Researcher: The target is a DUF7793 domain-containing protein from Flavobacteriales, with this sequence: MFFVEMPLIEHNKFSIDLIDNNFISLVINEGETIEAEDIHEIYAGYKLLVGENDYVVAVYANPFSSMSKKAREIAANEYSSPKRRKVALISNNLSHVIILSFFMNVNRPKTPIKIFKNEADAHAWLRT

The starting design is a 64-residue minibinder: SEKLKRLFKKLKRIKELVDEEREVIREGGEDAEERLKAIRKEKYELIDKVFEEHGVPVMYYKDN

Modelled complex:
């Protein structure tokens, strides 16, 4: 019996993998900043892996990883979609914890976003 | 640290703007749209600044 796995997507700044059907991991490499062109490549990768299905994303933020203002604008303006049902940020950055916890309680974003220190809790939440 | 102090100052201001926004929505009135536009402009400018300054690698989907 032959089968074909979805390919791992690797770039200098990030990698994208399929943890399970419609369950994406995005790993942002240490010290890298996601720029405007990177966003286009990330979302092209998402579409390659999940097609037109609903999906969830685990974002792994390695130390000193970041995202530029322009990249955030493009993601919001061009890639906002109800198909991305949940986003979990896995990060030990204190500022990320403070910021995301604040917005979860004060001014909740349209797409559910939650921060986790450990992978198991993030994955459990993404599967609910 | 000084960076965290600046962060909390911005978050405090964002909370004040969220509370003001909710009050204007609740009260309504003739000039509510103009007041909301001004409140939201300052709120989202601060949110963008917070995310940029701290390299938050996810984006905030704006509501309303």
């Amino acid at each position: 019996m032959f089968f074909v796995e979805m390919p791992l997507i690797e770039h200098n700044k990030f990698s994208i993998d399929l943890i399970d059907n419609n369950f994406i991991s995005l790993v942002i490499n240490e010290g890298e900043t996601i720029e405007a062109e990177d966003i286009h490549e990330i979302y092209a990768g998402y579409k390659l892996l999940v097609g037109e299905n609903d999906y969830v994303v685990a974002v792994y933020a390695n130390p000193f990883s970041s995202m530029s203002k322009k990249a955030r604008e493009i993601a919001a303006n061009e890639y906002s979609s109800p198909k991305r049902r949940k986003v979990a940020l896995i990060s030990n950055n204190l500022s990320h914890v403070i910021i995301l916890s604040f917005f979860m309680n004060v001014n909740r974003p349209k797409t559910p976003i939650k921060i986790f220190k450990n992978e198991a809790d993030a994955h459990a939440w993404l599967r609910t | 640290s000084e960076k965290l102090k600046r962060l909390f100052k911005k978050l405090k201001r964002i909370k004040e703007l969220v509370d003001e926004e909710r009050e204007v929505i609740r009260e309504g009135g003739e000039d509510a749209e103009e007041r909301l536009k001004a409140i939201r402009k300052e709120k989202y400018e601060l949110i963008d600044k917070v995310f940029e300054e701290h390299g938050v690698p996810v984006m905030y989907y704006k509501d309303n």

How does it sit?

Modeller: The structures and binding changes described here are all computed, not measured. Two binder helices cover a hydrophobic patch formed by the target's I98, I99, F102, F103 and V106. The first contributes L7, F8, L11, I14 and V18, and the second I47, V50 and F51. The binder's H54 hydrogen bonds to the target's S95 and H96. Its tail then runs across the target's strand residues V59 and L89, and the binder's Y61 hydrogen bonds to the target's R84. This design is our first reference.

Researcher: What does E52->D do, in the binder's second helix?

Modeller: It is predicted to boost binding. Glutamate only grazes the target's K69 and R72, whereas aspartate forms a salt bridge with R72. The shorter side chain probably holds the same negative charge at a better distance. This variant becomes the reference.

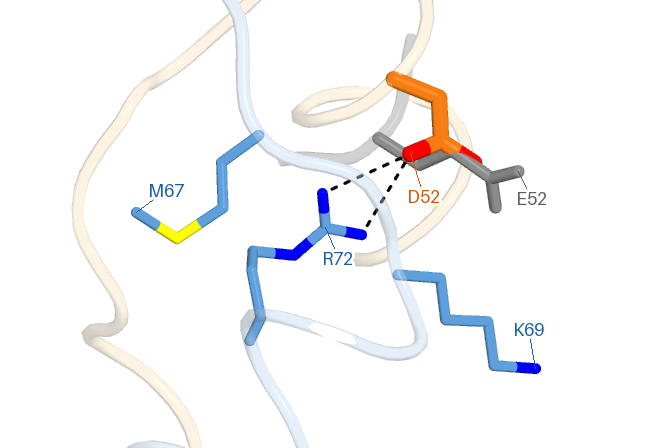
E52->D near the target's K69 and R72, with the old side chain gray, the new one orange and target residues blue. Throughout, dashed lines are the polar contacts of just the one model drawn; a bond that most other predictions lack is treated as absent in the text.

Researcher: What about D48->L, V56->T and K62->A together?

Modeller: Expected affinity drops sharply, and the binder has no reliable placement. In the reference, D48 forms salt bridges with the target's K69 and R72, while V56 and K62 touch the target's I99 and A76. Leucine cannot pair with those charges, and threonine brings a hydroxyl to a hydrophobic contact, but the effects cannot be separated.

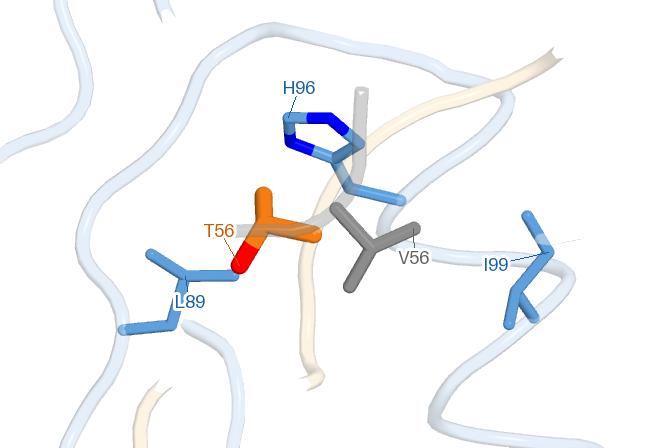
V56->T, overlaid on the reference pose, with the target's L89, H96 and I99.

Researcher: And L7->F with D48->E and D63->Y?

Modeller: The modelled interaction gets much weaker, leaving the pose uncertain. L7 normally rests against the target's I98 and I99, where a ring may fit poorly. Glutamate keeps D48's charge but changes its reach, and D63 only brushes the target's S80 and K110. Any of these edits could contribute.

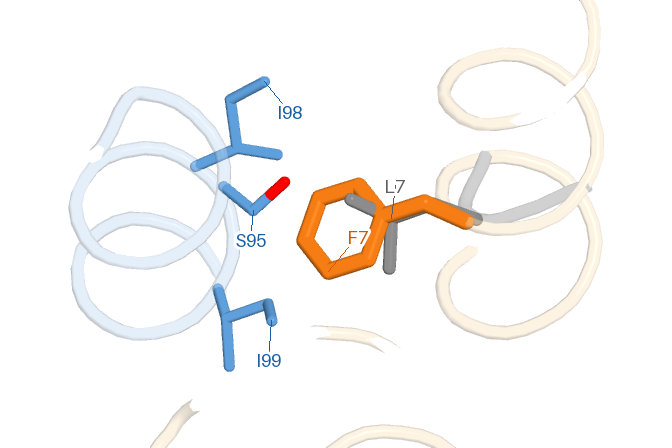
L7->F, overlaid on the reference pose, with the target's S95, I98 and I99.

Researcher: How do L4->A, V18->I and P57->N fare?

Modeller: They are predicted to destabilize the complex greatly, and no dependable pose emerges. L4 is marginal at the interface, V18 meets the target's V106, and the tail's P57 lies against the target's L89 and H96. Exchanging that rigid ring for a polar, more flexible residue is one possible cause.

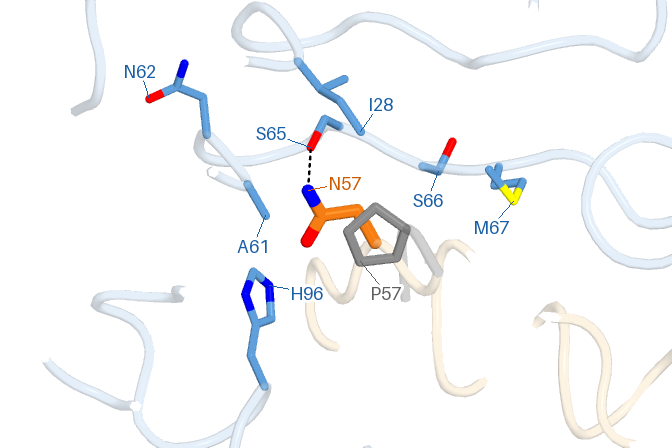
P57->N with the target's I28, A61, S65, S66 and H96.

Researcher: What happens with P57->L alone?

Modeller: It is expected to reduce affinity. Leucine leaves the target's L89 and H96 for its I28, A61, S65 and S66. Hydrophobicity is evidently not enough, and proline's compact shape or backbone constraint may be what seats the tail.

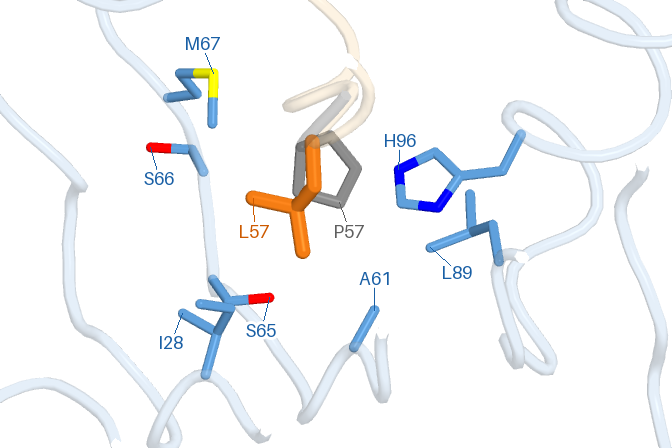
P57->L among the target's I28, A61, S65, S66, L89 and H96.

Researcher: And L7->Y, in the first helix?

Modeller: Predicted binding falls steeply, with no trustworthy pose. This edit alone is enough, which suggests that the target's I98 and I99 suit a branched aliphatic side chain better than a bulky ring. That also fits the earlier phenylalanine variant.

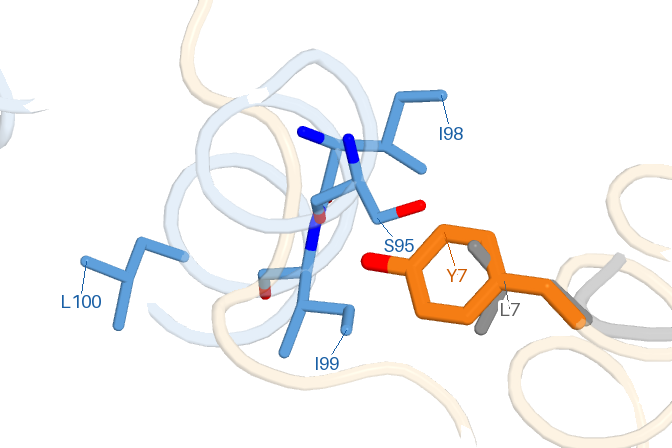
L7->Y, overlaid on the reference pose, with the target's S95, I98, I99 and L100.

Researcher: What does G55->S do, where the tail begins?

Modeller: The modelled interaction stays about the same. Serine keeps glycine's backbone hydrogen bond to the target's H96, and the binder's P57 picks up a contact with the target's A61. A bond made by the backbone can plausibly tolerate a small side chain. The reference keeps glycine.

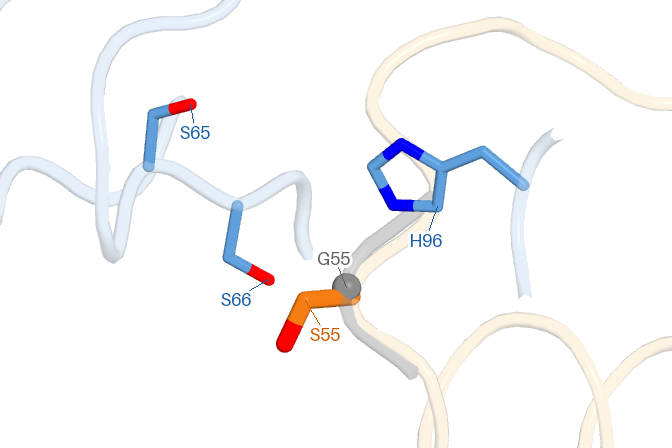
G55->S beside the target's S65, S66 and H96.

Researcher: How about L4->I, F51->Y and G55->T?

Modeller: Together they are predicted to diminish binding greatly, and the placement becomes unreliable. L4 only skims the target's L94, S95 and I98, but F51 nestles among the target's R72, I99 and F103, where a hydroxyl may be hard to accommodate. Branched threonine could also strain the backbone at 55. Neither explanation is tested separately.

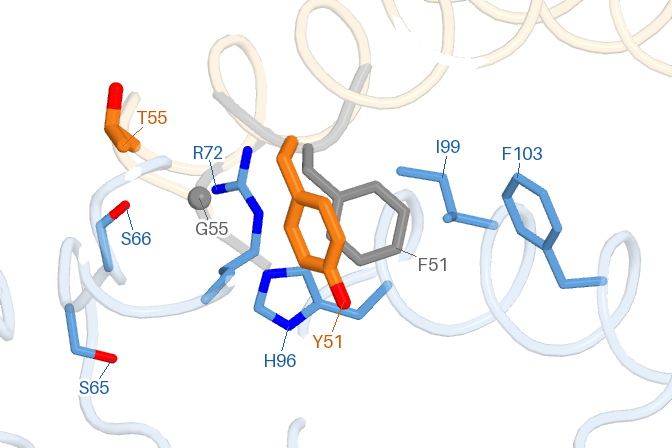
F51->Y and G55->T, overlaid on the reference pose, with the target's R72, H96, I99 and F103.

Researcher: What comes of D52->P?

Modeller: The complex is predicted to be less stable. Proline still touches the target's R72 but cannot form the salt bridge, and it may disturb the helix. The binder's V58 gains contact with the target's L100, and its Y60 hydrogen bonds to the target's N107, apparently without compensating.

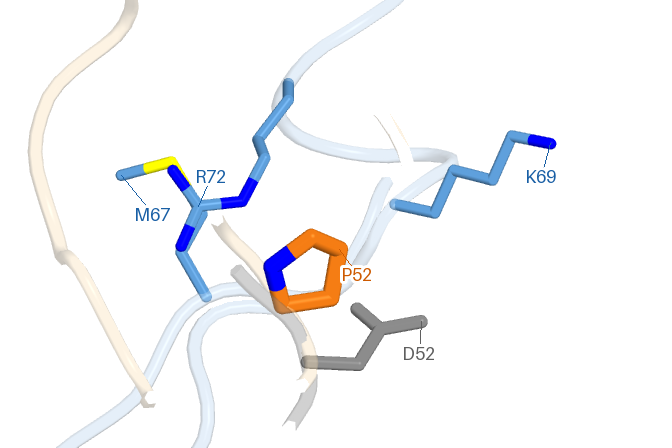
D52->P with the target's M67, K69 and R72.

Researcher: And F51->L, P57->F and Y60->M?

Modeller: The modelled interaction gets weaker. Leucine keeps the target's R72 and F103 but loses I99. Phenylalanine leaves the target's L89 and H96 for a patch including I28, I34 and M67. Methionine gives up tyrosine's contact with the target's F103 and only grazes P109 and I113. Other tail residues gain contacts, but these seem not to replace the original fit.

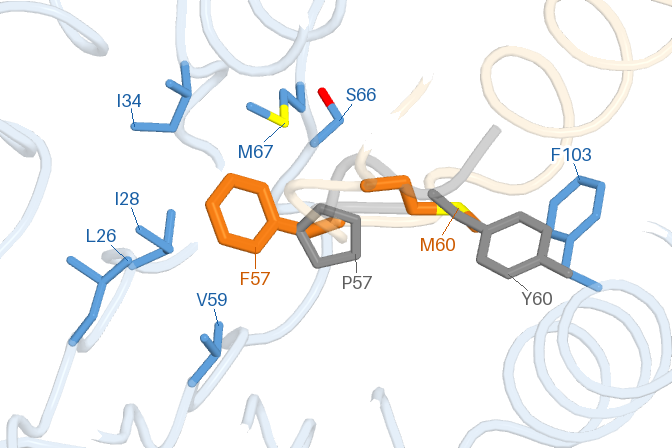
P57->F and Y60->M with the target's I28, I34, V59, M67 and F103.

Researcher: What about L7->R, V56->L and P57->L?

Modeller: That combination is expected to reduce affinity severely, and its pose is unresolved. Arginine brings a charge to the target's hydrophobic I98 and I99, and position 56, also against I99, grows larger. P57->L alone costs less, so the other edits probably add to the loss.

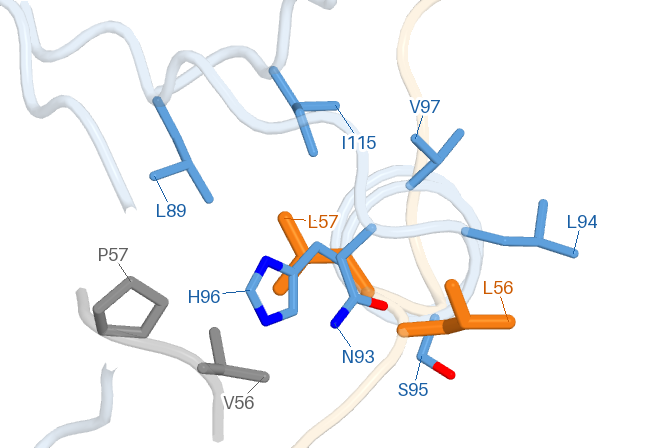
P57->L and V56->L, overlaid on the reference pose, with the target's L89, S95, H96 and V97.

Researcher: How do L4->V, D48->E and F51->N turn out?

Modeller: They are predicted to destabilize the complex heavily, with no credible placement. Asparagine removes the ring that meets the target's I99 and F103, a plausible cause. Glutamate may also shift the salt bridges to the target's K69 and R72, so the loss cannot be assigned to one edit.

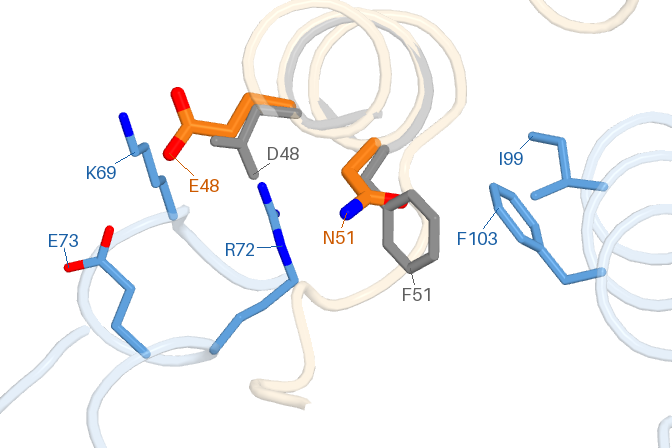
F51->N and D48->E, overlaid on the reference pose, with the target's K69, R72, I99 and F103.

Researcher: What do G29->E, V58->M and M59->P do?

Modeller: They are expected to enhance affinity. Methionine at 58 keeps valine's contacts with the target's V59 and L89 and extends to V87 and I113, probably filling that hydrophobic site better. Proline at 59 retains contact with the target's R72 and A75 and may stiffen the tail. Loop position 29 makes no lasting contact before or after. The binder's Y60 also gains a hydrogen bond to the target's N107, and its Y61 a contact with the target's A76. The credit belongs to the set, which is carried into the new reference.

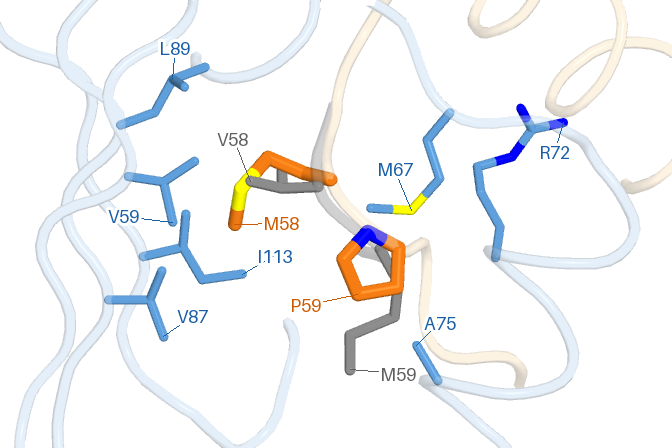
V58->M and M59->P with the target's V59, R72, A75, V87, L89 and I113.

Researcher: And D48->L, M58->K and Y60->F on that reference?

Modeller: Modelled binding gets far weaker, and the pose is in doubt. Leucine cannot keep the salt bridges to the target's K69 and R72, lysine adds charge at a hydrophobic site, and phenylalanine lacks the hydroxyl that may bond to the target's N107.

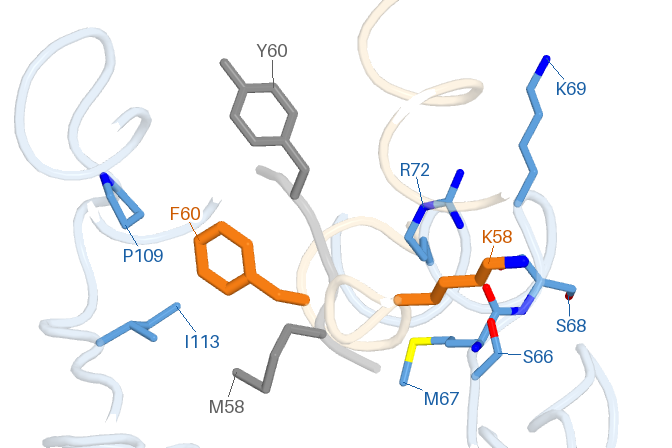
M58->K and Y60->F, overlaid on the reference pose, with the target's M67, R72, P109 and I113.

Researcher: What does M58->K do by itself?

Modeller: Even alone it is predicted to diminish binding drastically, leaving no dependable pose. Lysine is about as long as methionine, but burying its charge among the target's V59, V87, L89 and I113 is probably costly. The preceding variant therefore says little about its other edits.

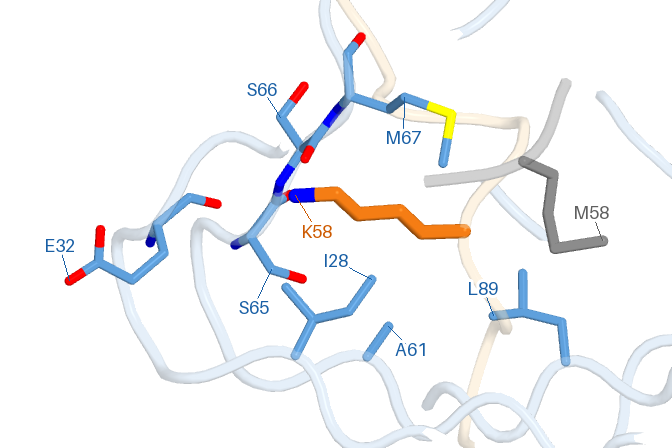
M58->K, overlaid on the reference pose, with the target's I28, A61, M67 and L89.

Researcher: How about Y61->K?

Modeller: Expected affinity falls sharply, and the binder cannot be placed reliably. Tyrosine lies against the target's A76 and S80 and hydrogen bonds to R84. Lysine lacks the ring, and that arginine may repel it.

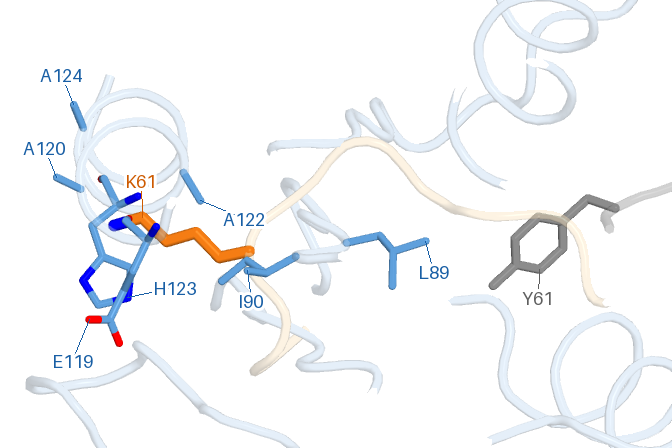
Y61->K, overlaid on the reference pose, with the target's L89, I90, E119 and H123.

Researcher: And Y60->P?

Modeller: It is predicted to destabilize the complex. Proline touches the target's R72 but loses tyrosine's contact with F103 and hydrogen bond to N107. The binder's K15 also loses contact with the target's V106. Proline seems too short to do tyrosine's job, so the reference stands.

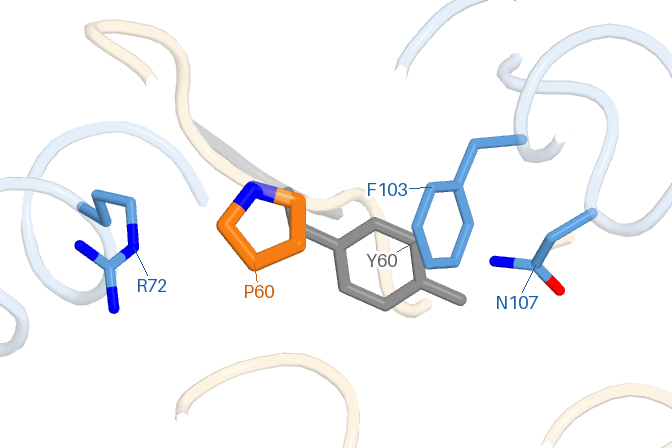
Y60->P with the target's R72, F103 and N107.

Researcher: Which design comes out best overall?

Modeller: The one carrying E52->D, G29->E, V58->M and M59->P, which has a confidently modelled interface and is predicted to bind better than the start: SEKLKRLFKKLKRIKELVDEEREVIREGEEDAEERLKAIRKEKYELIDKVFDEHGVPMPYYKDN

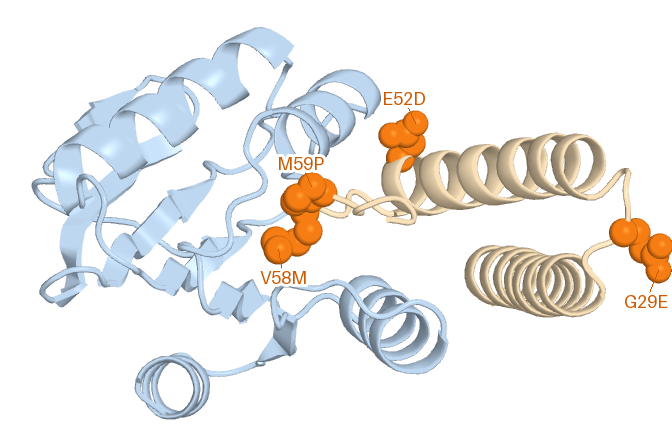
The final complex, with the target pale blue, the binder pale orange and side chains that differ from the start as orange spheres.

Researcher: What does this target want from a binder?

Modeller: The predictions favor hydrophobic side chains over the target's I98, I99, F102 and F103, notably leucine at binder position 7. They favor aspartate at 52, paired with the target's R72. D48 and F51 also look worth keeping, though they change only alongside other edits.

In the binder's tail, they favor proline at 57 against the target's L89 and H96, and an uncharged, hydrophobic residue at 58, with methionine and P59 present together in the best design. Tyrosines at 60 and 61 supply both ring contacts and hydrogen bonds to the target's N107 and R84. Position 55 tolerates serine.

They argue against tyrosine at 7, leucine at 57, lysine at 58 or 61, and proline at 52 or 60, and against assuming that new contacts will make up for lost ones.